A minibinder against a DUF6980 domain-containing protein

The target was a DUF6980 domain-containing protein from Gammaproteobacteria, possibly just one domain of it. The site considered here was mostly helical, with an adjoining loop region, and mixed aromatic and aliphatic side chains with many acidic and other polar ones.

Target sequence: MNCSDFKKYWIEGDINDLDADLQEKVLDHFHSCEACSDAALAATLENRGVKVCDYPCVHMAQYAEFYCEQHPDAKDCHDAVIHYDEVFDEYSIPHGDGASQMTIKNCPWCGTKLPASKRDLWFSKLESLGFDDPWDQEIPKEFKSKLWRQHS

The starting minibinder, 67 residues long: GEHLLRIIKARLPLFRGSMSREELEEFEEMAEDLMYRYETGEISDEDLERAMRMLSSMLKGRSRRRQ

Here is the predicted structure of the unmutated complex.
């Protein structure tokens, strides 16, 4: 079975409607082809309304968009293994009950390079606007989200 | 039947970002319990297939998510 057939049967179709022989071939391809298993994950995320293309890779899309009904605040959930800070464009692994963040430079699942932190740039831009102590000052609202780094 | 269990087990990791570990474990336990009942003769091939399709359908419903 090739990747085009897998896409047809798993992603575009419903594997549950296939006969047992074809199901087995699709499953064998799923387990042996990383590109196709990643595509299946991407399709699952897209069905949830996640825009996978907004992320460096499908794994960051999966974990940065983590949601748990039992813990609406992800920092309270032990299943939330990746944190994304949209202000600084940083991916991290939380530890110490979320008190500390270990910034990562590459996806631990696929190795995709993650964006460089915008933290130093954030401080520099605020300083140029007259905010030399932004934690204790009323900074512009766009600096409290990703808006400060979005232009055109 | 056994093919449907393999499908369910392949799909469960795809939902780690939208379901708690407890919810994922409940789905896996339900699928394994159905297979056990089939292996012991408690339910037929037809009953197993129907139940596994229903379980797979419930899993898909949970993945639709938000709103």
């Amino acid at each position: 079975m090739n990747c085009s057939d897998f896409k047809k049967y798993w992603i575009e179709g419903d594997i549950n409607d296939l006969d047992a022989d074809l199901q087995e071939k699709v499953l064998d391809h799923f387990h042996s082809c990383e590109a196709c298993s990643d595509a299946a994950l991407a399709a699952t995320l897209e069905n949830r309304g996640v825009k996978v293309c907004d992320y460096p890779c499908v794994h960051m899309a999966q974990y940065a968009e983590f949601y748990c009904e039992q813990h609406p605040d992800a920092k309270d959930c032990h299943d939330a293994v990746i944190h994304y800070d949209e202000v600084f464009d940083e991916y991290s692994i939380p530890h110490g009950d979320g008190a500390s963040q270990m910034t990562i430079k590459n996806c631990p699942w696929c190795g995709t390079k993650l964006p460089a932190s915008k933290r130093d740039l954030w401080f520099s831009k605020l300083e140029s606007l007259g905010f030399d102590d932004p934690w204790d000052q009323e900074i512009p609202k766009e600096f409290k989200s990703k808006l400060w780094r979005q232009h055109s | 039947g056994e093919h449907l269990l393999r499908i369910i087990k392949a799909r469960l990791p795809l939902f780690r970002g939208s379901m708690s570990r407890e919810e994922l474990e409940e789905f896996e336990e339900m699928a394994e319990d159905l297979m056990y009942r089939y292996e012991t003769g408690e339910i037929s091939d037809e009953d197993l297939e129907r139940a596994m399709r229903m379980l797979s359908s419930m899993l898909k419903g949970r993945s639709r998510r938000r709103q």

Nothing here was measured; every structure and every effect on binding was computed. Each mutant was made from the best design so far, the parent, and compared with it. The starting design could not be placed on the target with confidence, so its contacts were unknown.

The first mutation was Glu22→Leu, in the binder's second helix, where the glutamate had no assignable partner. Set against the target, this mutant showed essentially no change in predicted affinity. Exchanging an acid for a hydrophobic side chain left the placement uncertain, and the parent stayed.

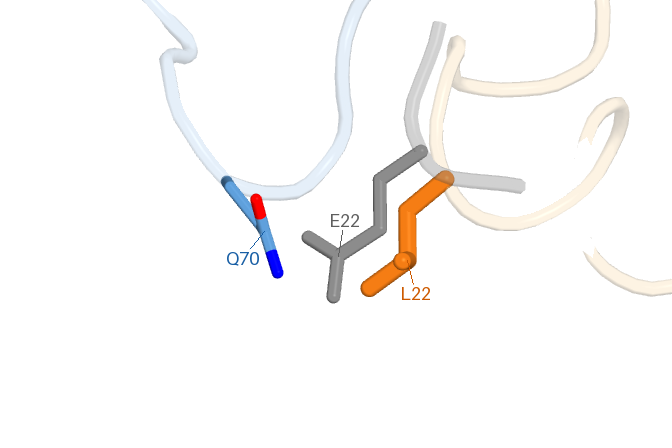
Binder Glu22→Leu with target Gln70, the old side chain in gray, the new one in orange and the target in blue. In every panel, a dashed line is a polar contact in that particular model; the text goes by what most predictions agree on, which may be fewer bonds.

Leu14→Lys/Arg53→Glu/Lys60→Leu added a charge to the first helix, while reversing one and removing another in the third. None of the old residues had known contacts. The predicted verdict was an impaired binder. It had no reliable pose either, and the loss could not be assigned to any one mutation.

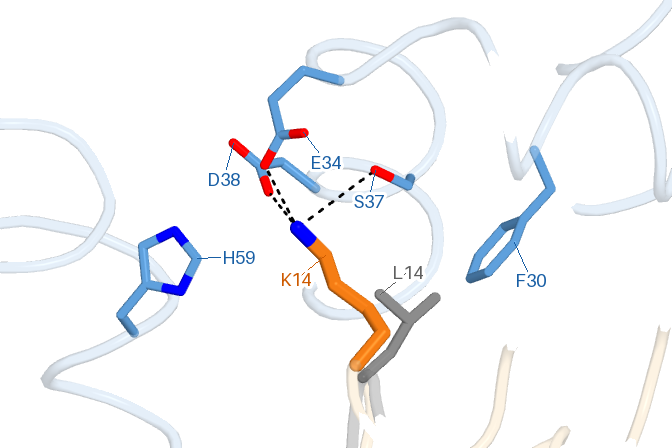
Leu14→Lys, with the old binder laid onto the new pose, near target Phe30, Glu34, Ser37, Asp38 and His59.

Leu14→Tyr changed the same first-helix leucine on its own. The thing to know is that it weakened the predicted interaction. The tyrosine's contacts could not be established, although a bulky ring with a polar hydroxyl may simply have suited this position less well than leucine.

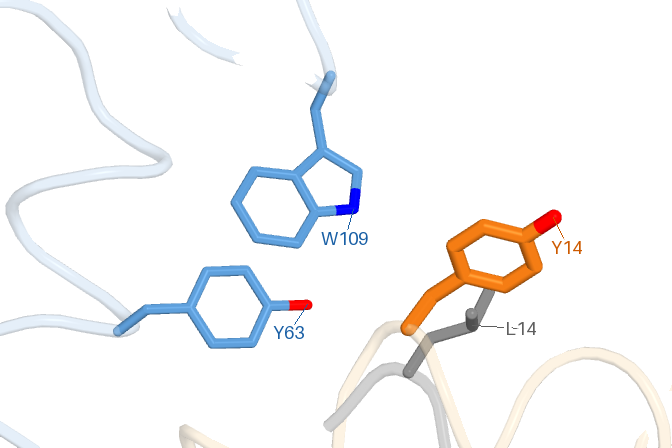
Leu14→Tyr, with the old binder laid onto the new pose, near target Tyr63 and Trp109.

Ala10→Pro replaced a small first-helix residue whose partners were likewise unknown. Applied to the parent, it was predicted to disfavor binding. No dependable pose emerged. Proline lacks the amide hydrogen needed for helical hydrogen bonding, so a distorted helix was a plausible cause.

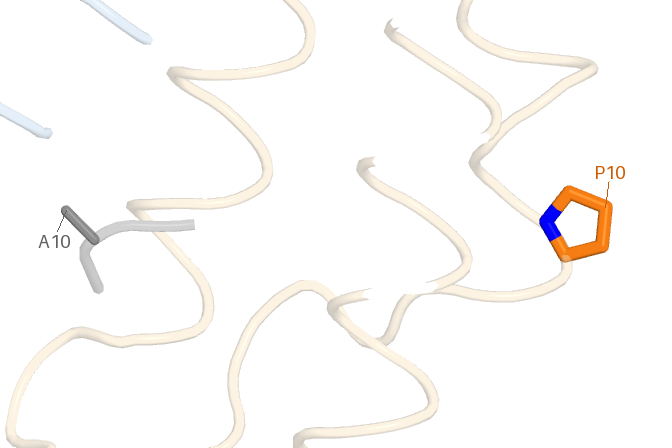
Ala10→Pro, with the old binder laid onto the new pose and no target residue near enough to draw.

Leu14→Met/Phe15→Asp/Arg21→Ala altered two hydrophobic neighbors in the first helix and an arginine in the second, all without defined contacts. The combination appeared detrimental to modelled binding, and its placement remained unresolved. Trading an aromatic ring for a carboxylate may have cost useful hydrophobic surface, but that mutation was not tested alone.

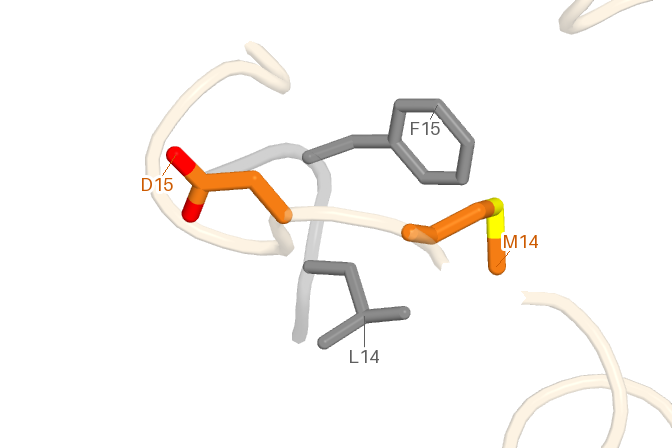
Leu14→Met and Phe15→Asp, with the old binder laid onto the new pose and no target residue near enough to draw.

Arg53→His put a shorter, mostly neutral ring in place of a third-helix arginine with no established partner. Carrying it, the binder formed a predicted interaction that roughly matched the parent's. There was still no trustworthy pose to interpret, and the mutation was not kept.

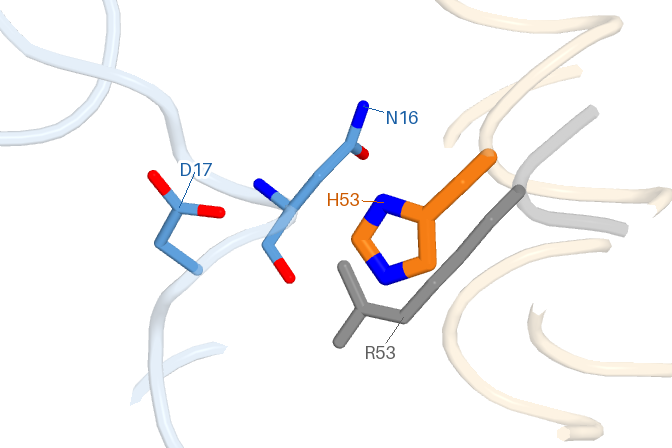
Binder Arg53→His with target Asn16 and Asp17.

Leu14→Ile preserved the size and hydrophobicity of the still unplaced leucine while moving its branch point toward the backbone. Against the target, the mutant showed a loss in predicted affinity. No contacts were reliable enough to explain it. Since isoleucine and tyrosine had each lost on their own, leucine's particular shape or its greater helical preference may have mattered.

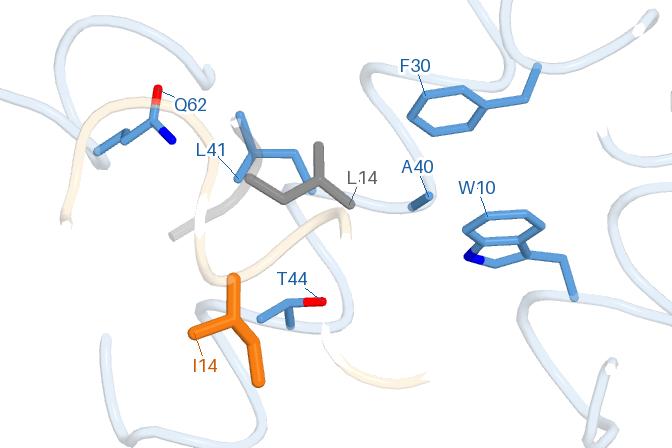
Binder Leu14→Ile with target Trp10, Phe30, Ala40, Leu41, Thr44 and Gln62.

Arg6→Ala/Phe15→Trp/Ser18→Asn removed a charge and enlarged a ring in the first helix, and put an amide in the following loop. What the old residues touched was unknown. The computed verdict on this mutant was an impaired binder. It too could not be placed, and the three effects could not be separated.

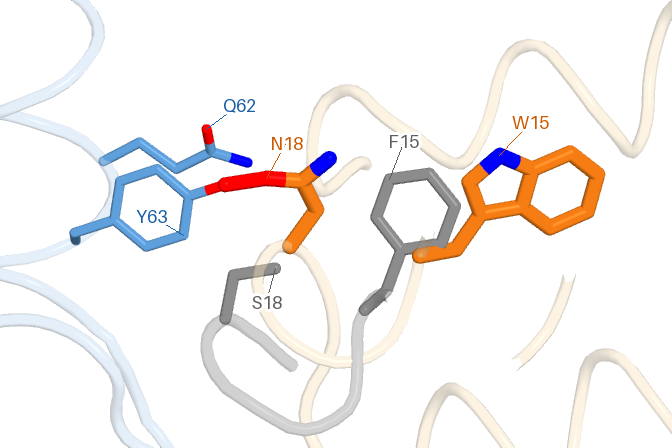
Ser18→Asn and Phe15→Trp, with the old binder laid onto the new pose, near target Gln62 and Tyr63.

Arg11→Lys exchanged one positive side chain for another in the first helix, where the arginine had no assigned contacts. The main point is that it strengthened the predicted interaction, and this mutant became the parent. The binder now took a well-defined position, with its Lys11 lying against target Trp10. Lysine's flexible chain and compact tip may have fitted beside the indole better than a broad guanidinium, though there was no reliable arginine pose for comparison.

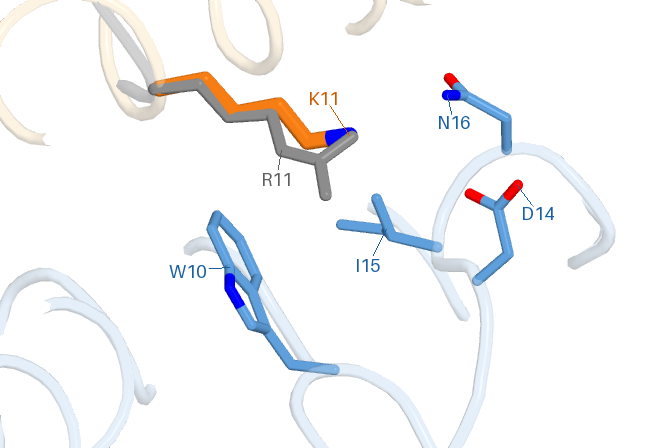
Binder Arg11→Lys with target Trp10, Asp14, Ile15 and Asn16.

His3→Val came near the start of the first helix, where the histidine touched target Ala20, Gln23 and Glu24 and hydrogen-bonded to Gln23. Applied to the parent, it favored binding in the model and was carried forward. Valine kept the packing against Gln23 and Glu24 but gave up Ala20 and the hydrogen bond. Elsewhere, binder Leu14 gained contact with target Phe30, while binder Arg21 lost a backbone hydrogen bond to target Asp79. The smaller residue perhaps let the helix settle better against the hydrophobic surface.

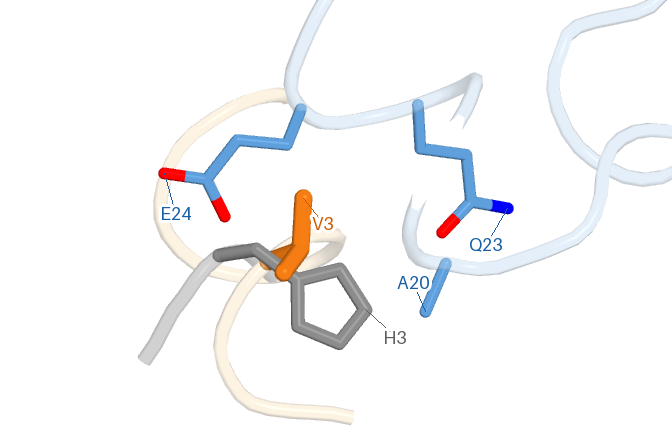
Binder His3→Val with target Ala20, Gln23 and Glu24.

Arg16→His lay in the loop after the first helix, where the arginine's backbone hydrogen-bonded to target Gln62. The mutation appeared inconsequential for predicted binding and was not kept. Histidine preserved that bond, which needed no particular side chain, and also rested against target Tyr63 and Phe66. The added aromatic contacts brought no evident benefit.

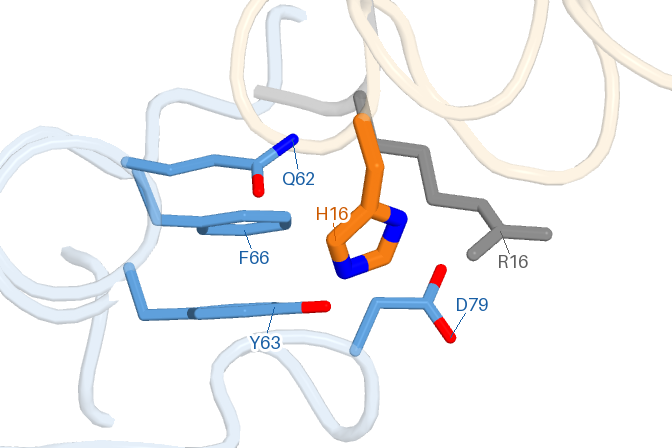
Binder Arg16→His with target Gln62, Tyr63, Phe66 and Asp79.

Arg21→His/Ser56→Gln/Ser63→Gly spanned two helices. In the second, Arg21 lay against target Asp79 and formed a salt bridge with it; in the third, Ser56 hydrogen-bonded to target Asn16 and Ser63 grazed target Asn47. Carrying all three mutations, the binder formed a predicted interaction far stronger than the parent's, and took its place.

His21 packed against Asp79 and hydrogen-bonded to it through both backbone and side chain. Gln56 kept the bond to Asn16, and Gly63 just brushed target Arg48. Binder Ser20 gained a hydrogen bond to target Gln70, against which binder Glu23 now also lay. On the other hand, binder Glu22 came close to the like-charged Asp79, and binder Ser18 lost its hydrogen bond to Arg48. The shorter histidine may have drawn this region closer to the target's loops, but the gain could be credited only to the three mutations together.

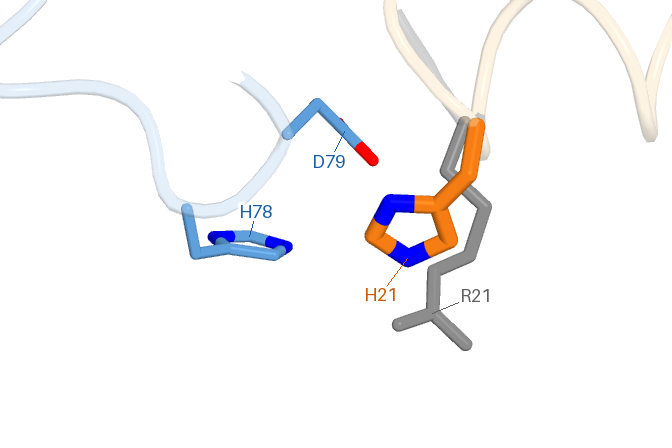
Arg21→His, with the old binder laid onto the new pose, near target His78 and Asp79.

Arg6→Leu replaced a first-helix arginine that formed salt bridges with target Glu24 and Asp28 and lay along target Leu27. What mattered was that it greatly weakened the predicted interaction. The binder could no longer be placed reliably. Leucine might have supplied hydrophobic contact, but it could not pair with either acid, which suggested that those salt bridges helped anchor the helix.

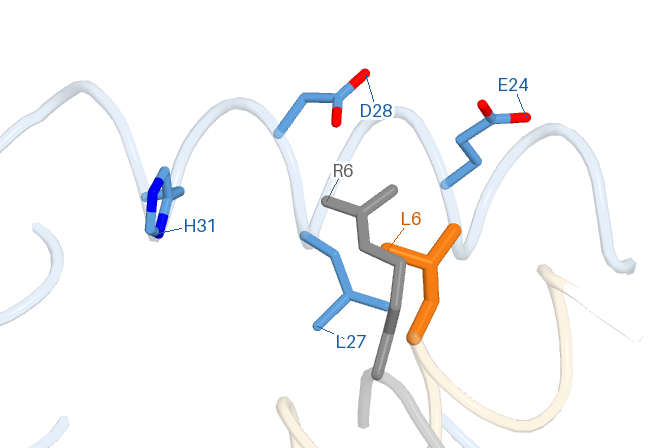
Binder Arg6→Leu with target Glu24, Leu27, Asp28 and His31.

Ile7→Lys/Ser20→Thr/Glu49→Asp altered three parts of the binder. Ile7 in the first helix nestled against target Ile15, Gln23 and Leu27, Ser20 in the loop hydrogen-bonded to target Gln70, and Glu49 in the third helix skimmed target Asn16. The predicted verdict was a severely impaired binder, and the defined pose was lost. Forcing a charge into the largely hydrophobic seat of Ile7 seemed the likeliest cause, although the other two mutations could have contributed.

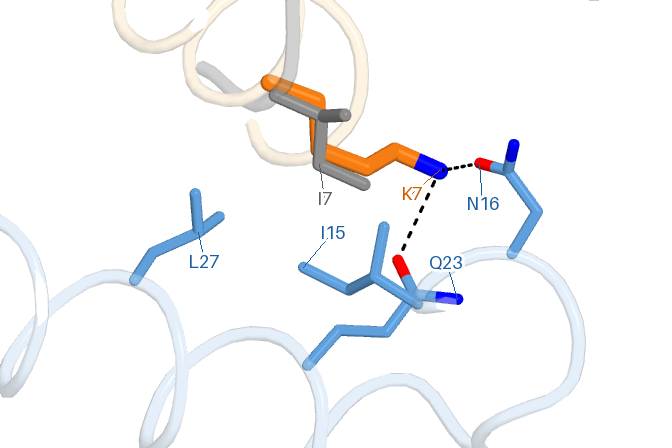
Binder Ile7→Lys with target Ile15, Asn16, Gln23 and Leu27.

Arg66→His changed the binder's C-terminal tail, where the arginine leaned on target Tyr67. Applied to the parent, it was about binding-neutral in the prediction and was not kept. Histidine made no persistent contact with the target, so the tail's contact with Tyr67 was probably dispensable.

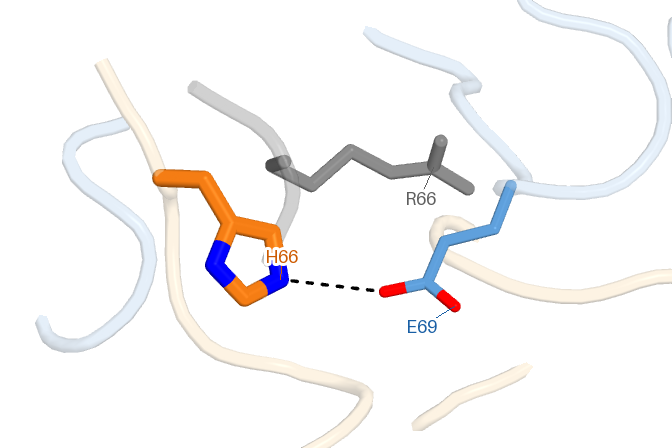
Arg66→His, with the old binder laid onto the new pose, near target Glu69.

Glu49→Arg reversed the charge of the third-helix glutamate that only just reached target Asn16. It appeared inconsequential for predicted binding, and the parent stayed. Arg49 found no steady partner, while binder Arg62 gained a salt bridge with target Glu69 without evident net benefit. Position 49 was probably too peripheral for its charge to matter much.

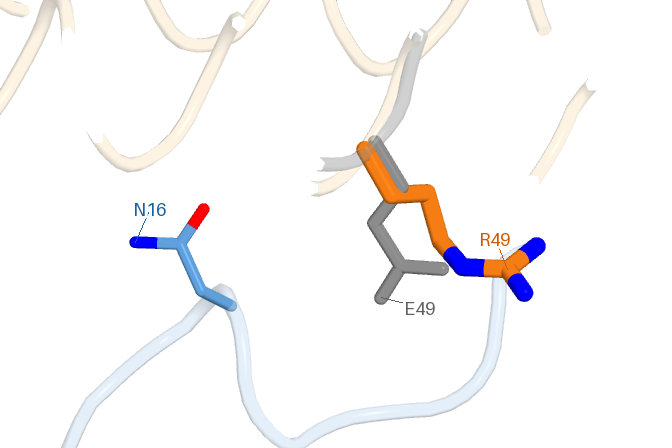
Binder Glu49→Arg with target Asn16.

The best design overall carried His3→Val/Arg11→Lys/Arg21→His/Ser56→Gln/Ser63→Gly. It had a confidently modelled interface and was predicted to bind far better than the starting design.

Its sequence: GEVLLRIIKAKLPLFRGSMSHEELEEFEEMAEDLMYRYETGEISDEDLERAMRMLQSMLKGRGRRRQ

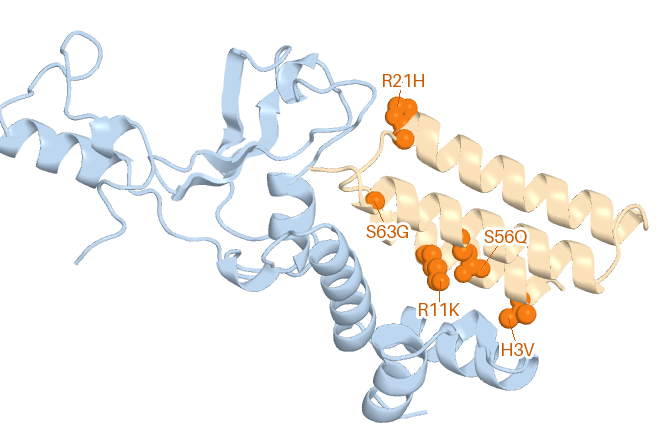
The whole final complex, with the target in pale blue, the binder in pale orange and the side chains that differ from the start as orange spheres.

The predictions favored a first helix that laid well-fitted hydrophobic side chains on the target, flanked by positive ones. Binder Ile7 met target Ile15 and Leu27, Ala10 met target Phe30, Leu14 sat among target Phe30, Ala40, Leu41 and Thr44, and Phe15 also touched that threonine. Around this strip, the preferred binder residues were valine at position 3, arginine at 6 for target Glu24 and Asp28, and lysine at 11 against target Trp10.

Beyond that helix, the favored contacts were largely polar. The backbone of binder Pro13 bonded to target Gln62, and that of Gly17 to target Arg48 and Tyr67. Binder Ser20 and His21 offered hydrogen bonds to target Gln70 and Asp79, the histidine having been favored in company with Gln56 and Gly63. From the third helix, Arg53 and Gln56 engaged target Asn16, and Arg53 paired with target Asp17. Binder positions 16, 49 and 66 tolerated the substitutions tried.

The predictions argued against removing the charge at binder position 6 and, less certainly, against introducing one at 7. They also disfavored proline at 10 and every mutant that replaced Leu14, though these were tested before the binder had a defined pose. Extra contacts alone did not ensure better predicted binding; keeping the hydrophobic strip and its flanking salt bridges intact looked more important.